# A minibinder on the bacterial ribonuclease P protein component

On the protein component of bacterial ribonuclease P, the binder covered a surface where a helix lies beside several strands and their adjoining loops. Nonpolar side chains form its middle, and mostly basic ones line its rim.

Target: MPTTVSSKDCSYQKHQRLVSKADFSRIFENNQRSVDPLFTVLGKNNDLGYARLGMAISMKIAGNAVRRNRLKRAVRESFRHAGDTLPAIDFVVMAKAGATLADRGKLRHSLDRHWQKVSEKCAA

Starting binder, a helical design of 65 residues: NLFVRILDKAQDEDEVYALVDVYASDPEQRQALIEAARITKSPKNREIFLKGLKWLREILEKEAQ

Modelled complex:
Amino acid sequence: MPTTVSSKDCSYQKHQRLVSKADFSRIFENNQRSVDPLFTVLGKNNDLGYARLGMAISMKIAGNAVRRNRLKRAVRESFRHAGDTLPAIDFVVMAKAGATLADRGKLRHSLDRHWQKVSEKCAA
Amino acid sequence: NLFVRILDKAQDEDEVYALVDVYASDPEQRQALIEAARITKSPKNREIFLKGLKWLREILEKEAQ
């Protein structure tokens, strides 16, 4: 694997992405979950030593590509900012319709809380 | 069937639409997913999943020439 930039704790790297159907299925089958009006976040411990992020944000829920990409960006930025504080958990983020109307601050607050809640549940 | 178990576990409409996003992006898989959904224990989740597929097809048709 190529070396990541070790001086950036807030990096979001390609290897931290969940992209395969198999990875998503592993998490969908058995997970811990946190839900609010904006997002559902699923999590499952991994053996990788770092967190990974997958996004399952439906175009149907987002309404259009611009809104979907806005939500994806908010999720990636929250995940990146949390950085090394996150345990070795695979996270999957799903958006609710309410997220399309929420401002950036509300999106961020919701996501930051979800990382914490899912992490606590996976540690129990 | 793994997909059937996953669809059965979805707890709301938004989660079912997320499954459409993940599994149905490959059009060659869509008919197989329809057939697998037929045996789900949740008629509600089956109905939502099929609506999501119909909507996805409509969007892709509008974008194709």

All structures here were computed, and each change in binding is a prediction model's judgment of the interface, not a measurement. Mutations always refer to the binder, and each trial began from the best design so far.

## Binder helix 2 and the target's strands

Trial 1 made D14Y/A18G/W55V. Asp14 had touched target Ile61 and formed a salt bridge with Lys96, Ala18 had rested on target Ala56 and Met94, and Trp55 on target Met59 and Lys60. The modelled interaction got stronger, and all three were kept. Tyr14 lay against target Ile61, Lys96 and Ala97, Gly18 only grazed the surface, and Val55 retained target Lys60. Binder Asp21 gained a hydrogen bond to the backbone of target Ile57, so helix 2 may have settled more closely.

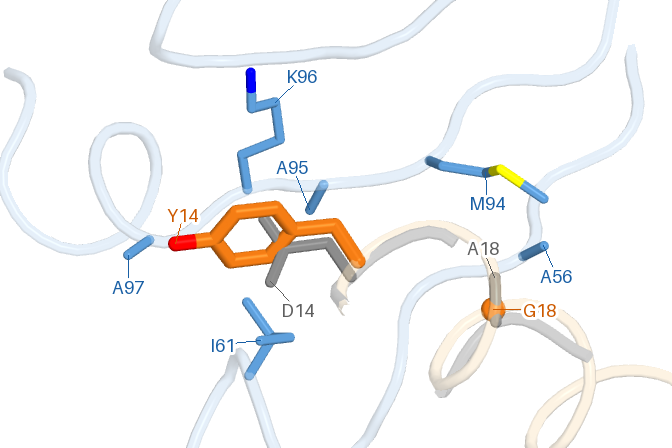
D14Y/A18G near target Ala56, Ile61, Met94 and Lys96, with old side chains gray, new ones orange and target residues blue. These views use one predicted model apiece and draw its polar contacts as dashes; the text counts only contacts that most of the models share.

Trial 2 tried Y14W/E15W/G18L. Tyr14 and Gly18 sat as just described, while Glu15 had touched target Met94 and paired with Arg33. The predicted effect was strongly negative. The binder could not be placed reliably, perhaps because three larger side chains crowded one helix face.

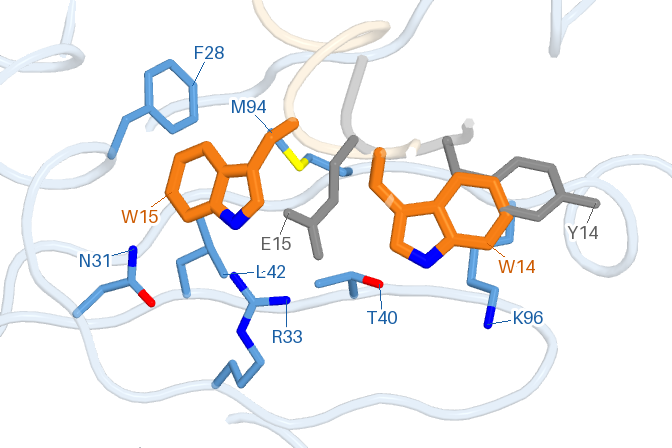
Y14W/E15W laid onto the earlier design's pose, near target Phe28, Arg33, Met94 and Lys96.

## The target helix around Phe28

Trial 3 introduced I6L/Y23F. Ile6 had contacted target Ser25 and Phe28, and Tyr23 had lain against target Lys21 and Phe28, with hydrogen bonds to Lys21 and Ser25. The modelled interaction got weaker. Leu6 added target Glu29, but Phe23 touched only target Lys21, and binder Lys51 approached the like-charged target Lys60. The lost hydrogen bonds apparently went uncompensated.

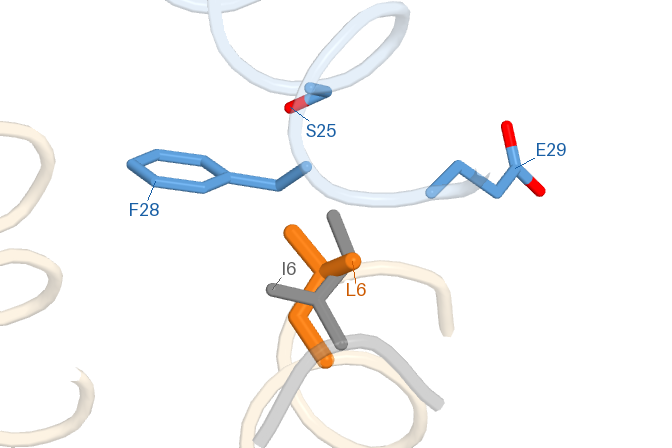
I6L beside target Ser25, Phe28 and Glu29.

In trial 4, L19I/Y23F paired the same change at Tyr23 with one at Leu19, which had touched target Phe28. The predicted effect was positive, and both were carried forward. Ile19 held that contact, while Phe23 now met target Lys21, Phe24, Ser25 and Phe28. How well the ring fitted seemed to depend on its neighbors in the binder.

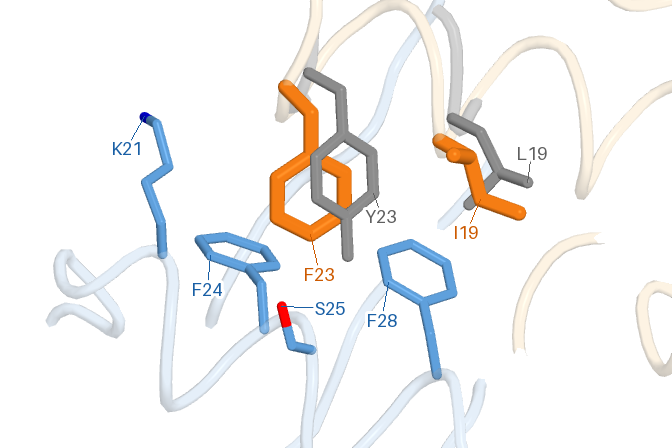
L19I/Y23F beside target Lys21, Phe24, Ser25 and Phe28.

Trial 5, L2Y/F23E/Q29N, replaced that ring along with Leu2, which had touched target Ser25 and Glu29, and binder Gln29, which had touched target Lys21. The modelled interaction became much weaker. Tyr2 and Glu23 both hydrogen-bonded to target Ser25, but Glu23 lost target Lys21 and Phe24, and Asn29 made no lasting contact. A charge beside target Phe28 was probably a poor substitute for aromatic packing.

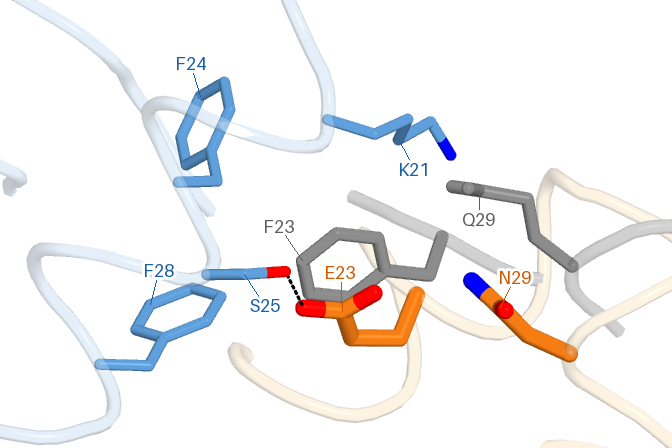
F23E/Q29N near target Lys21, Phe24, Ser25 and Phe28.

Trial 6 made I6Q/Y17L/F23N/V55W. Ile6 and Phe23 had flanked target Phe28, Tyr17 had touched target Lys60 and Ile61, and Val55 had shared Lys60. A large negative effect was predicted. Gln6 hydrogen-bonded to target Ser25, Leu17 kept both partners and Trp55 regained target Met59, but Asn23 merely brushed target Lys21. Polar groups on the nonpolar patch were a likely cause.

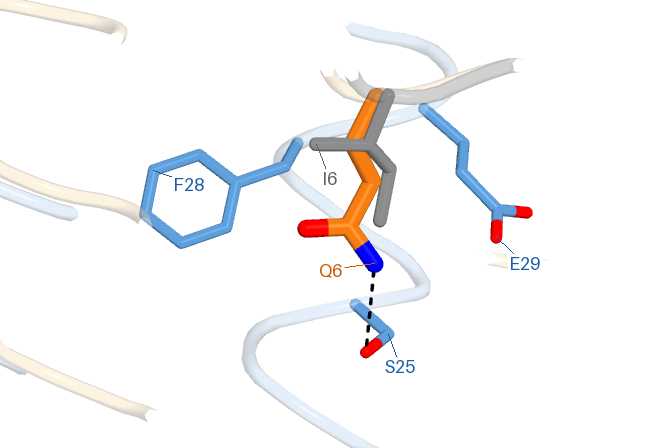
I6Q against target Ser25, Phe28 and Glu29.

E15M/V22A followed in trial 7. Glu15 had contacted target Phe28 and Met94 while pairing with Arg33, and Val22 had sat among target Phe24, Phe28 and Ala56. The modelled interaction weakened. Met15 reached target Leu42 but gave up the salt bridge, and Ala22 lost target Ala56 and a backbone hydrogen bond to Lys21. The smaller alanine may have left a gap.

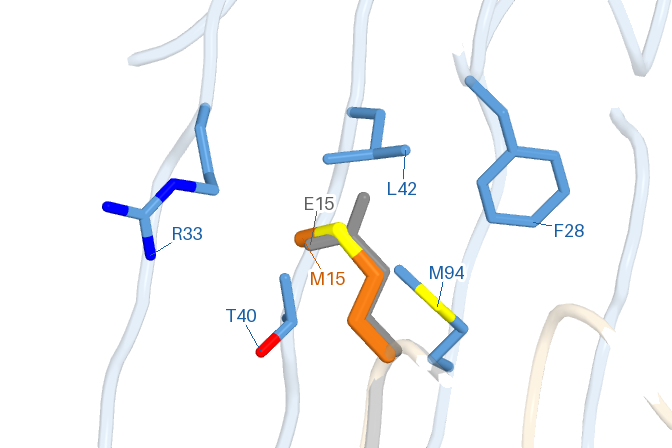
E15M among target Phe28, Arg33, Leu42 and Met94.

## The rim and the target loop around Ile57

Trial 8 tested Q31E/I59E. Gln31 had no stable partner on the target, and binder Ile59 had touched target Met59. The predicted effect was about neutral, and neither mutation was kept. Glu31 stayed out of contact and Glu59 still met the methionine, suggesting that these peripheral positions tolerated charge.

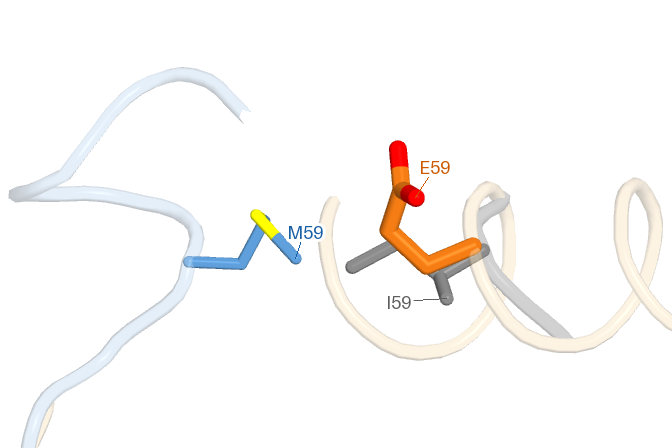
I59E next to target Met59.

Trial 9 made L2F/D12K, where Leu2 had lain on target Ser25 and Glu29 and Asp12 had grazed target Thr40. The modelled interaction got far weaker. Phe2 kept the same partners, while Lys12 found none. Binder Tyr14 gained contacts, but Ile6 and Gln11 lost some. The binder may have shifted, with a lysine poorly suited to the basic rim.

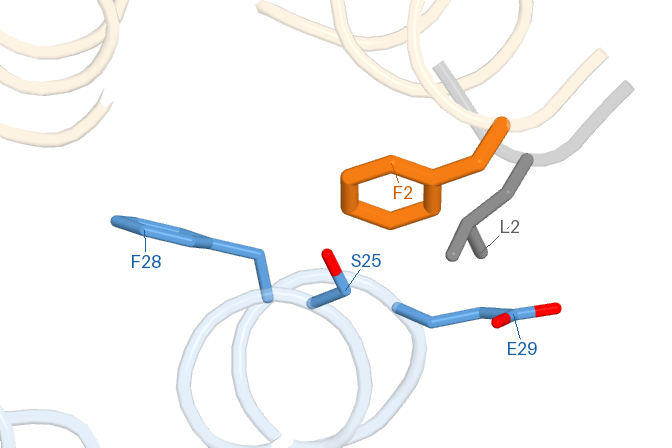
L2F beside target Ser25, Phe28 and Glu29.

Trial 10 combined Y14W/D21Y/I59W. Asp21 had lain along target Ala56 to Ser58, bonding to the Ile57 backbone and pairing with Arg68. Tyr14 had touched target Ile61, Lys96 and Ala97, and Ile59 target Met59. The predicted effect was negative. Trp14 lost target Ala97 and Trp59 kept its partner. Tyr21 hydrogen-bonded to target Arg68, which probably did not replace the salt bridge and backbone bond.

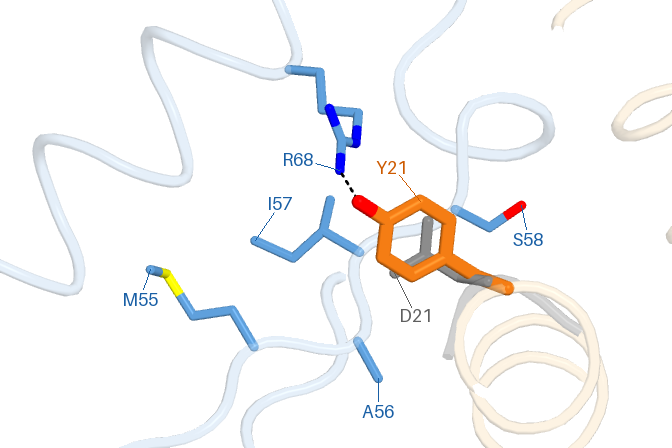
D21Y near target Ala56, Ile57, Ser58 and Arg68.

In trial 11, F3L/R5K/E15I/D21R changed Phe3, which had skimmed target Ser25, and the residues that formed salt bridges with target Glu29, Arg33 and Arg68. The result was a much weaker modelled interaction. Those bridges vanished, Leu3 had no partner, and Ile15 touched target Phe28 and Thr40. Arg21 sat close to target Arg68, where repulsion plausibly added to the cost.

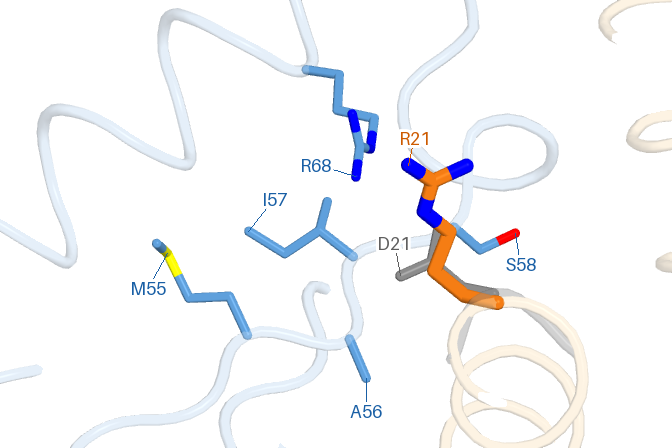
D21R near target Ala56, Ile57 and Arg68.

## The nonpolar center and its borders

Trial 12 made Q11N/I19V/F23M/I59V. Gln11 had touched target Arg33, Ile19 and Phe23 the patch around target Phe28, and Ile59 target Met59. The modelled interaction got weaker. Both valines kept their contacts, but Asn11 lost its partner and Met23 missed target Phe24 and Ser25. Smaller or more flexible side chains probably covered the surface less fully.

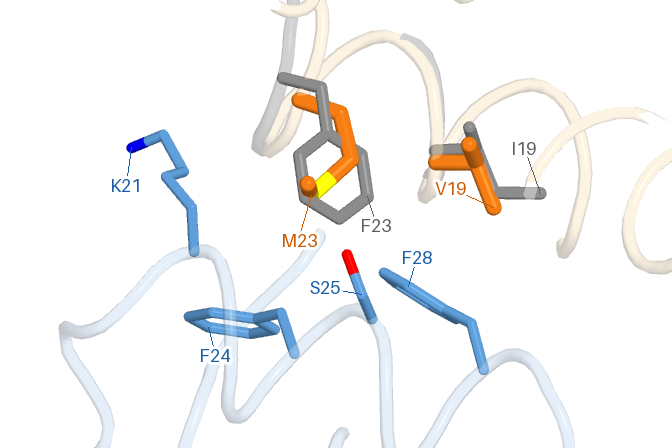
I19V/F23M beside target Lys21, Phe24, Ser25 and Phe28.

Trial 13 brought I6L/E15V/Q29D/I39K. Ile6 had lain on the target helix, Glu15 had paired with target Arg33, Gln29 had touched target Lys21, and Ile39 had no regular contact. The modelled interaction was essentially unchanged, and the set was not kept. Leu6 held the same partners, Val15 met target Phe28 and Leu42, Asp29 paired with target Lys21, and Lys39 stayed clear. Gains and losses may have cancelled.

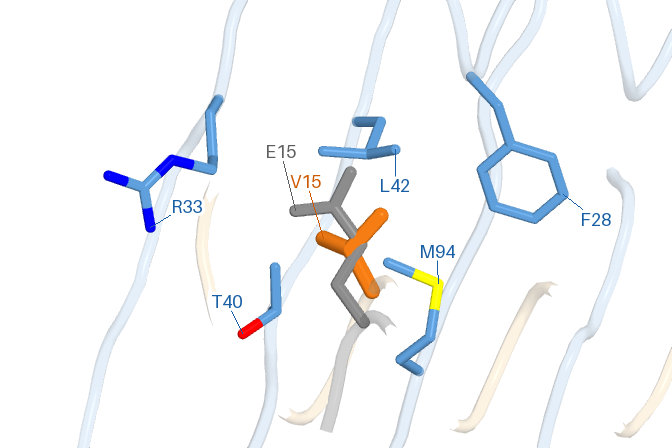
E15V among target Phe28, Arg33, Leu42 and Met94.

Trial 14 made R5Q/K9R/Y14D/Y17W. Arg5 had paired with target Glu29 and Lys9 had bonded to its backbone, while both tyrosines had touched target Ile61. The predicted effect was large and negative. Arg9 kept the backbone bond, Trp17 added target Ser58, and Asp14 paired with target Lys96 but left Ile61. Gln5 lost the salt bridge and binder Asp21 its backbone bond, so the losses presumably outweighed the new pairing.

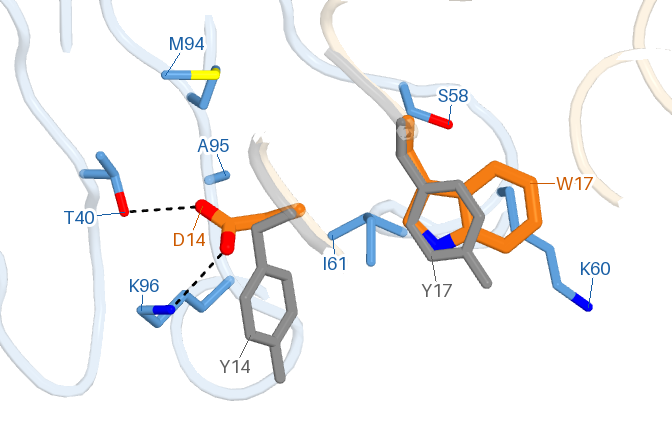
Y14D/Y17W near target Thr40, Ser58, Lys60, Ile61 and Lys96.

In trial 15, L2A/Y17F/D21V altered Leu2 on target Ser25 and Glu29, Tyr17 on target Lys60 and Ile61, and Asp21 by target Ile57 and Arg68. The modelled interaction weakened. Ala2 made little contact, Phe17 added target Ser58, and Val21 touched only target Ala56 and Ser58. Valine cannot make aspartate's polar bonds, which again suggested that they mattered.

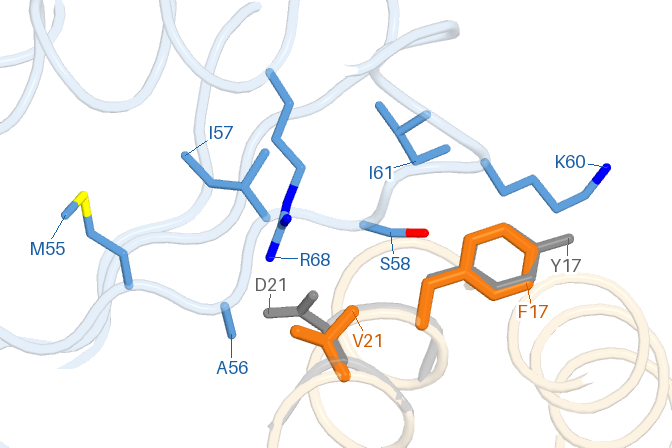
Y17F/D21V near target Ala56, Ile57, Ser58, Ile61 and Arg68.

Trial 16 tested K9H/E15Q. Lys9 had bonded to the backbone of target Glu29, and Glu15 had paired with target Arg33. The predicted effect came out negative. His9 scarcely reached its partner, and Gln15 lay on target Phe28, Leu42 and Met94. Both polar links were gone, and an amide in nonpolar surroundings probably offered little in return.

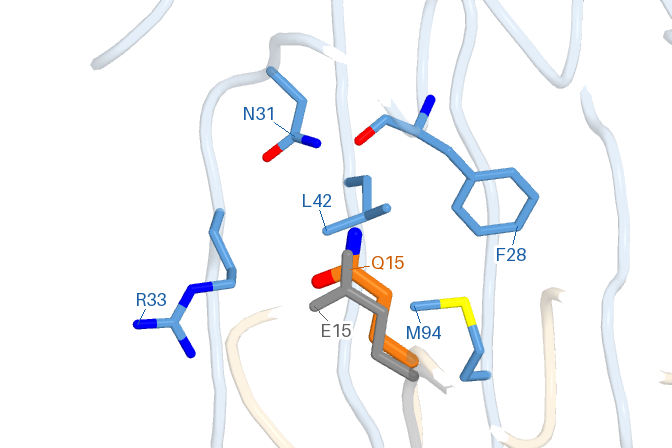
E15Q among target Phe28, Arg33, Leu42 and Met94.

Trial 17 made L2T/E15I/Q29D/I48A. Leu2 had touched target Ser25 and Glu29, Glu15 target Phe28, Arg33 and Met94, and Gln29 target Lys21, while Ile48 had no lasting contact. The modelled interaction got stronger, and all four were kept. Ile15 nestled among target Phe28, Thr40, Leu42 and Met94, and Asp29 formed a salt bridge with target Lys21. Thr2 and Ala48 made little or no contact. Fuller packing and the new charge pair probably helped, though neither was tested alone.

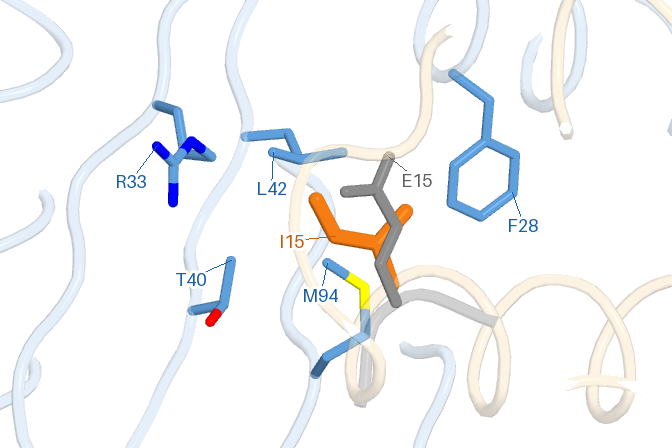
E15I among target Phe28, Thr40, Leu42 and Met94.

Trial 18 tried R5Q/Y17F/V22L/K51L. Arg5 had paired with target Glu29, Tyr17 and Lys51 had touched target Lys60, and Val22 target Phe24, Phe28 and Ala56. A negative effect was predicted. Phe17, Leu22 and Leu51 kept their partners, but Gln5 lost the salt bridge and binder Phe23 slipped off target Ser25. Either loss could have contributed.

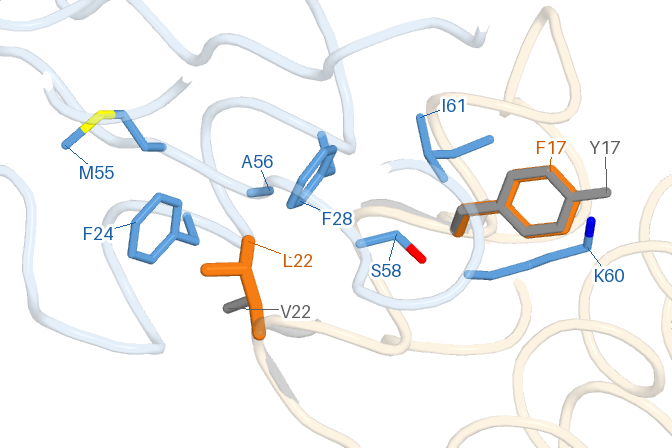
Y17F/V22L near target Phe24, Phe28, Ala56, Lys60 and Ile61.

Trial 19 made D12P/Y17F/G18D. Asp12 had bonded to target Arg33 and Thr40, Tyr17 had lain on target Lys60 and Ile61, and Gly18 had lightly touched target Phe28, Ala56 and Met94. The predicted effect was strongly negative. No dependable placement emerged, so contacts could not explain it. A charged side chain at position 18 may have had neither room nor a partner.

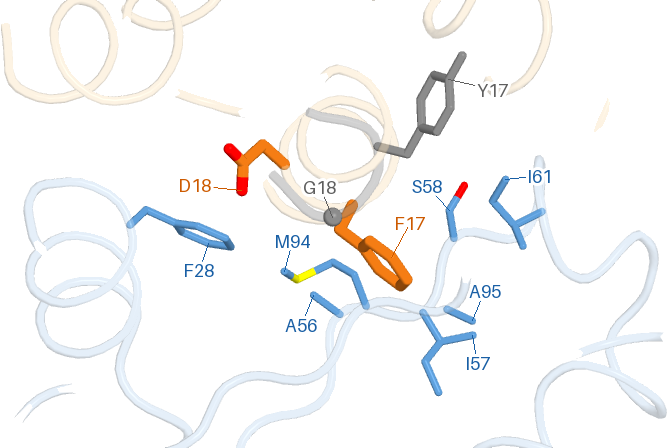
Y17F/G18D laid onto the earlier design's pose, near target Phe28, Ala56, Ile61 and Met94.

## The whole interface

The best design came from trial 17 and carried L2T/D14Y/E15I/A18G/L19I/Y23F/Q29D/I48A/W55V. Its modelled interaction was far stronger than that of the starting design, and its interface was predicted with confidence.

Final binder: NTFVRILDKAQDEYIVYGIVDVFASDPEDRQALIEAARITKSPKNREAFLKGLKVLREILEKEAQ

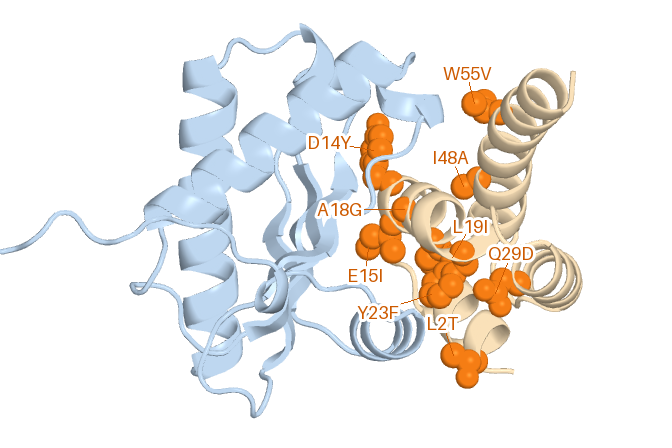
The final complex, with the target pale blue, the binder pale orange and side chains that differ from the start as orange spheres.

The predictions favored a nonpolar cluster around target Phe28, built from isoleucines at binder positions 6, 15 and 19, valine at 22 and phenylalanine at 23. Beside it, they favored glycine at 18 and tyrosines at 14 and 17 against target Ile61. Mutations always came in groups, so these preferences are inferences: Y23F and E15I each appeared in both stronger and weaker modelled interactions.

At the rim, the predictions favored complementary charges: binder Asp21 with target Arg68 and the Ile57 backbone, binder Asp12 with target Arg33, binder Asp26 and Asp29 with target Lys21, and binder Arg5 with target Glu29. They went against designs with bulk or charge at binder position 18, a polar side chain at 23, anything tried in place of aspartate at 21, or a positive charge at 12 facing the target's basic rim.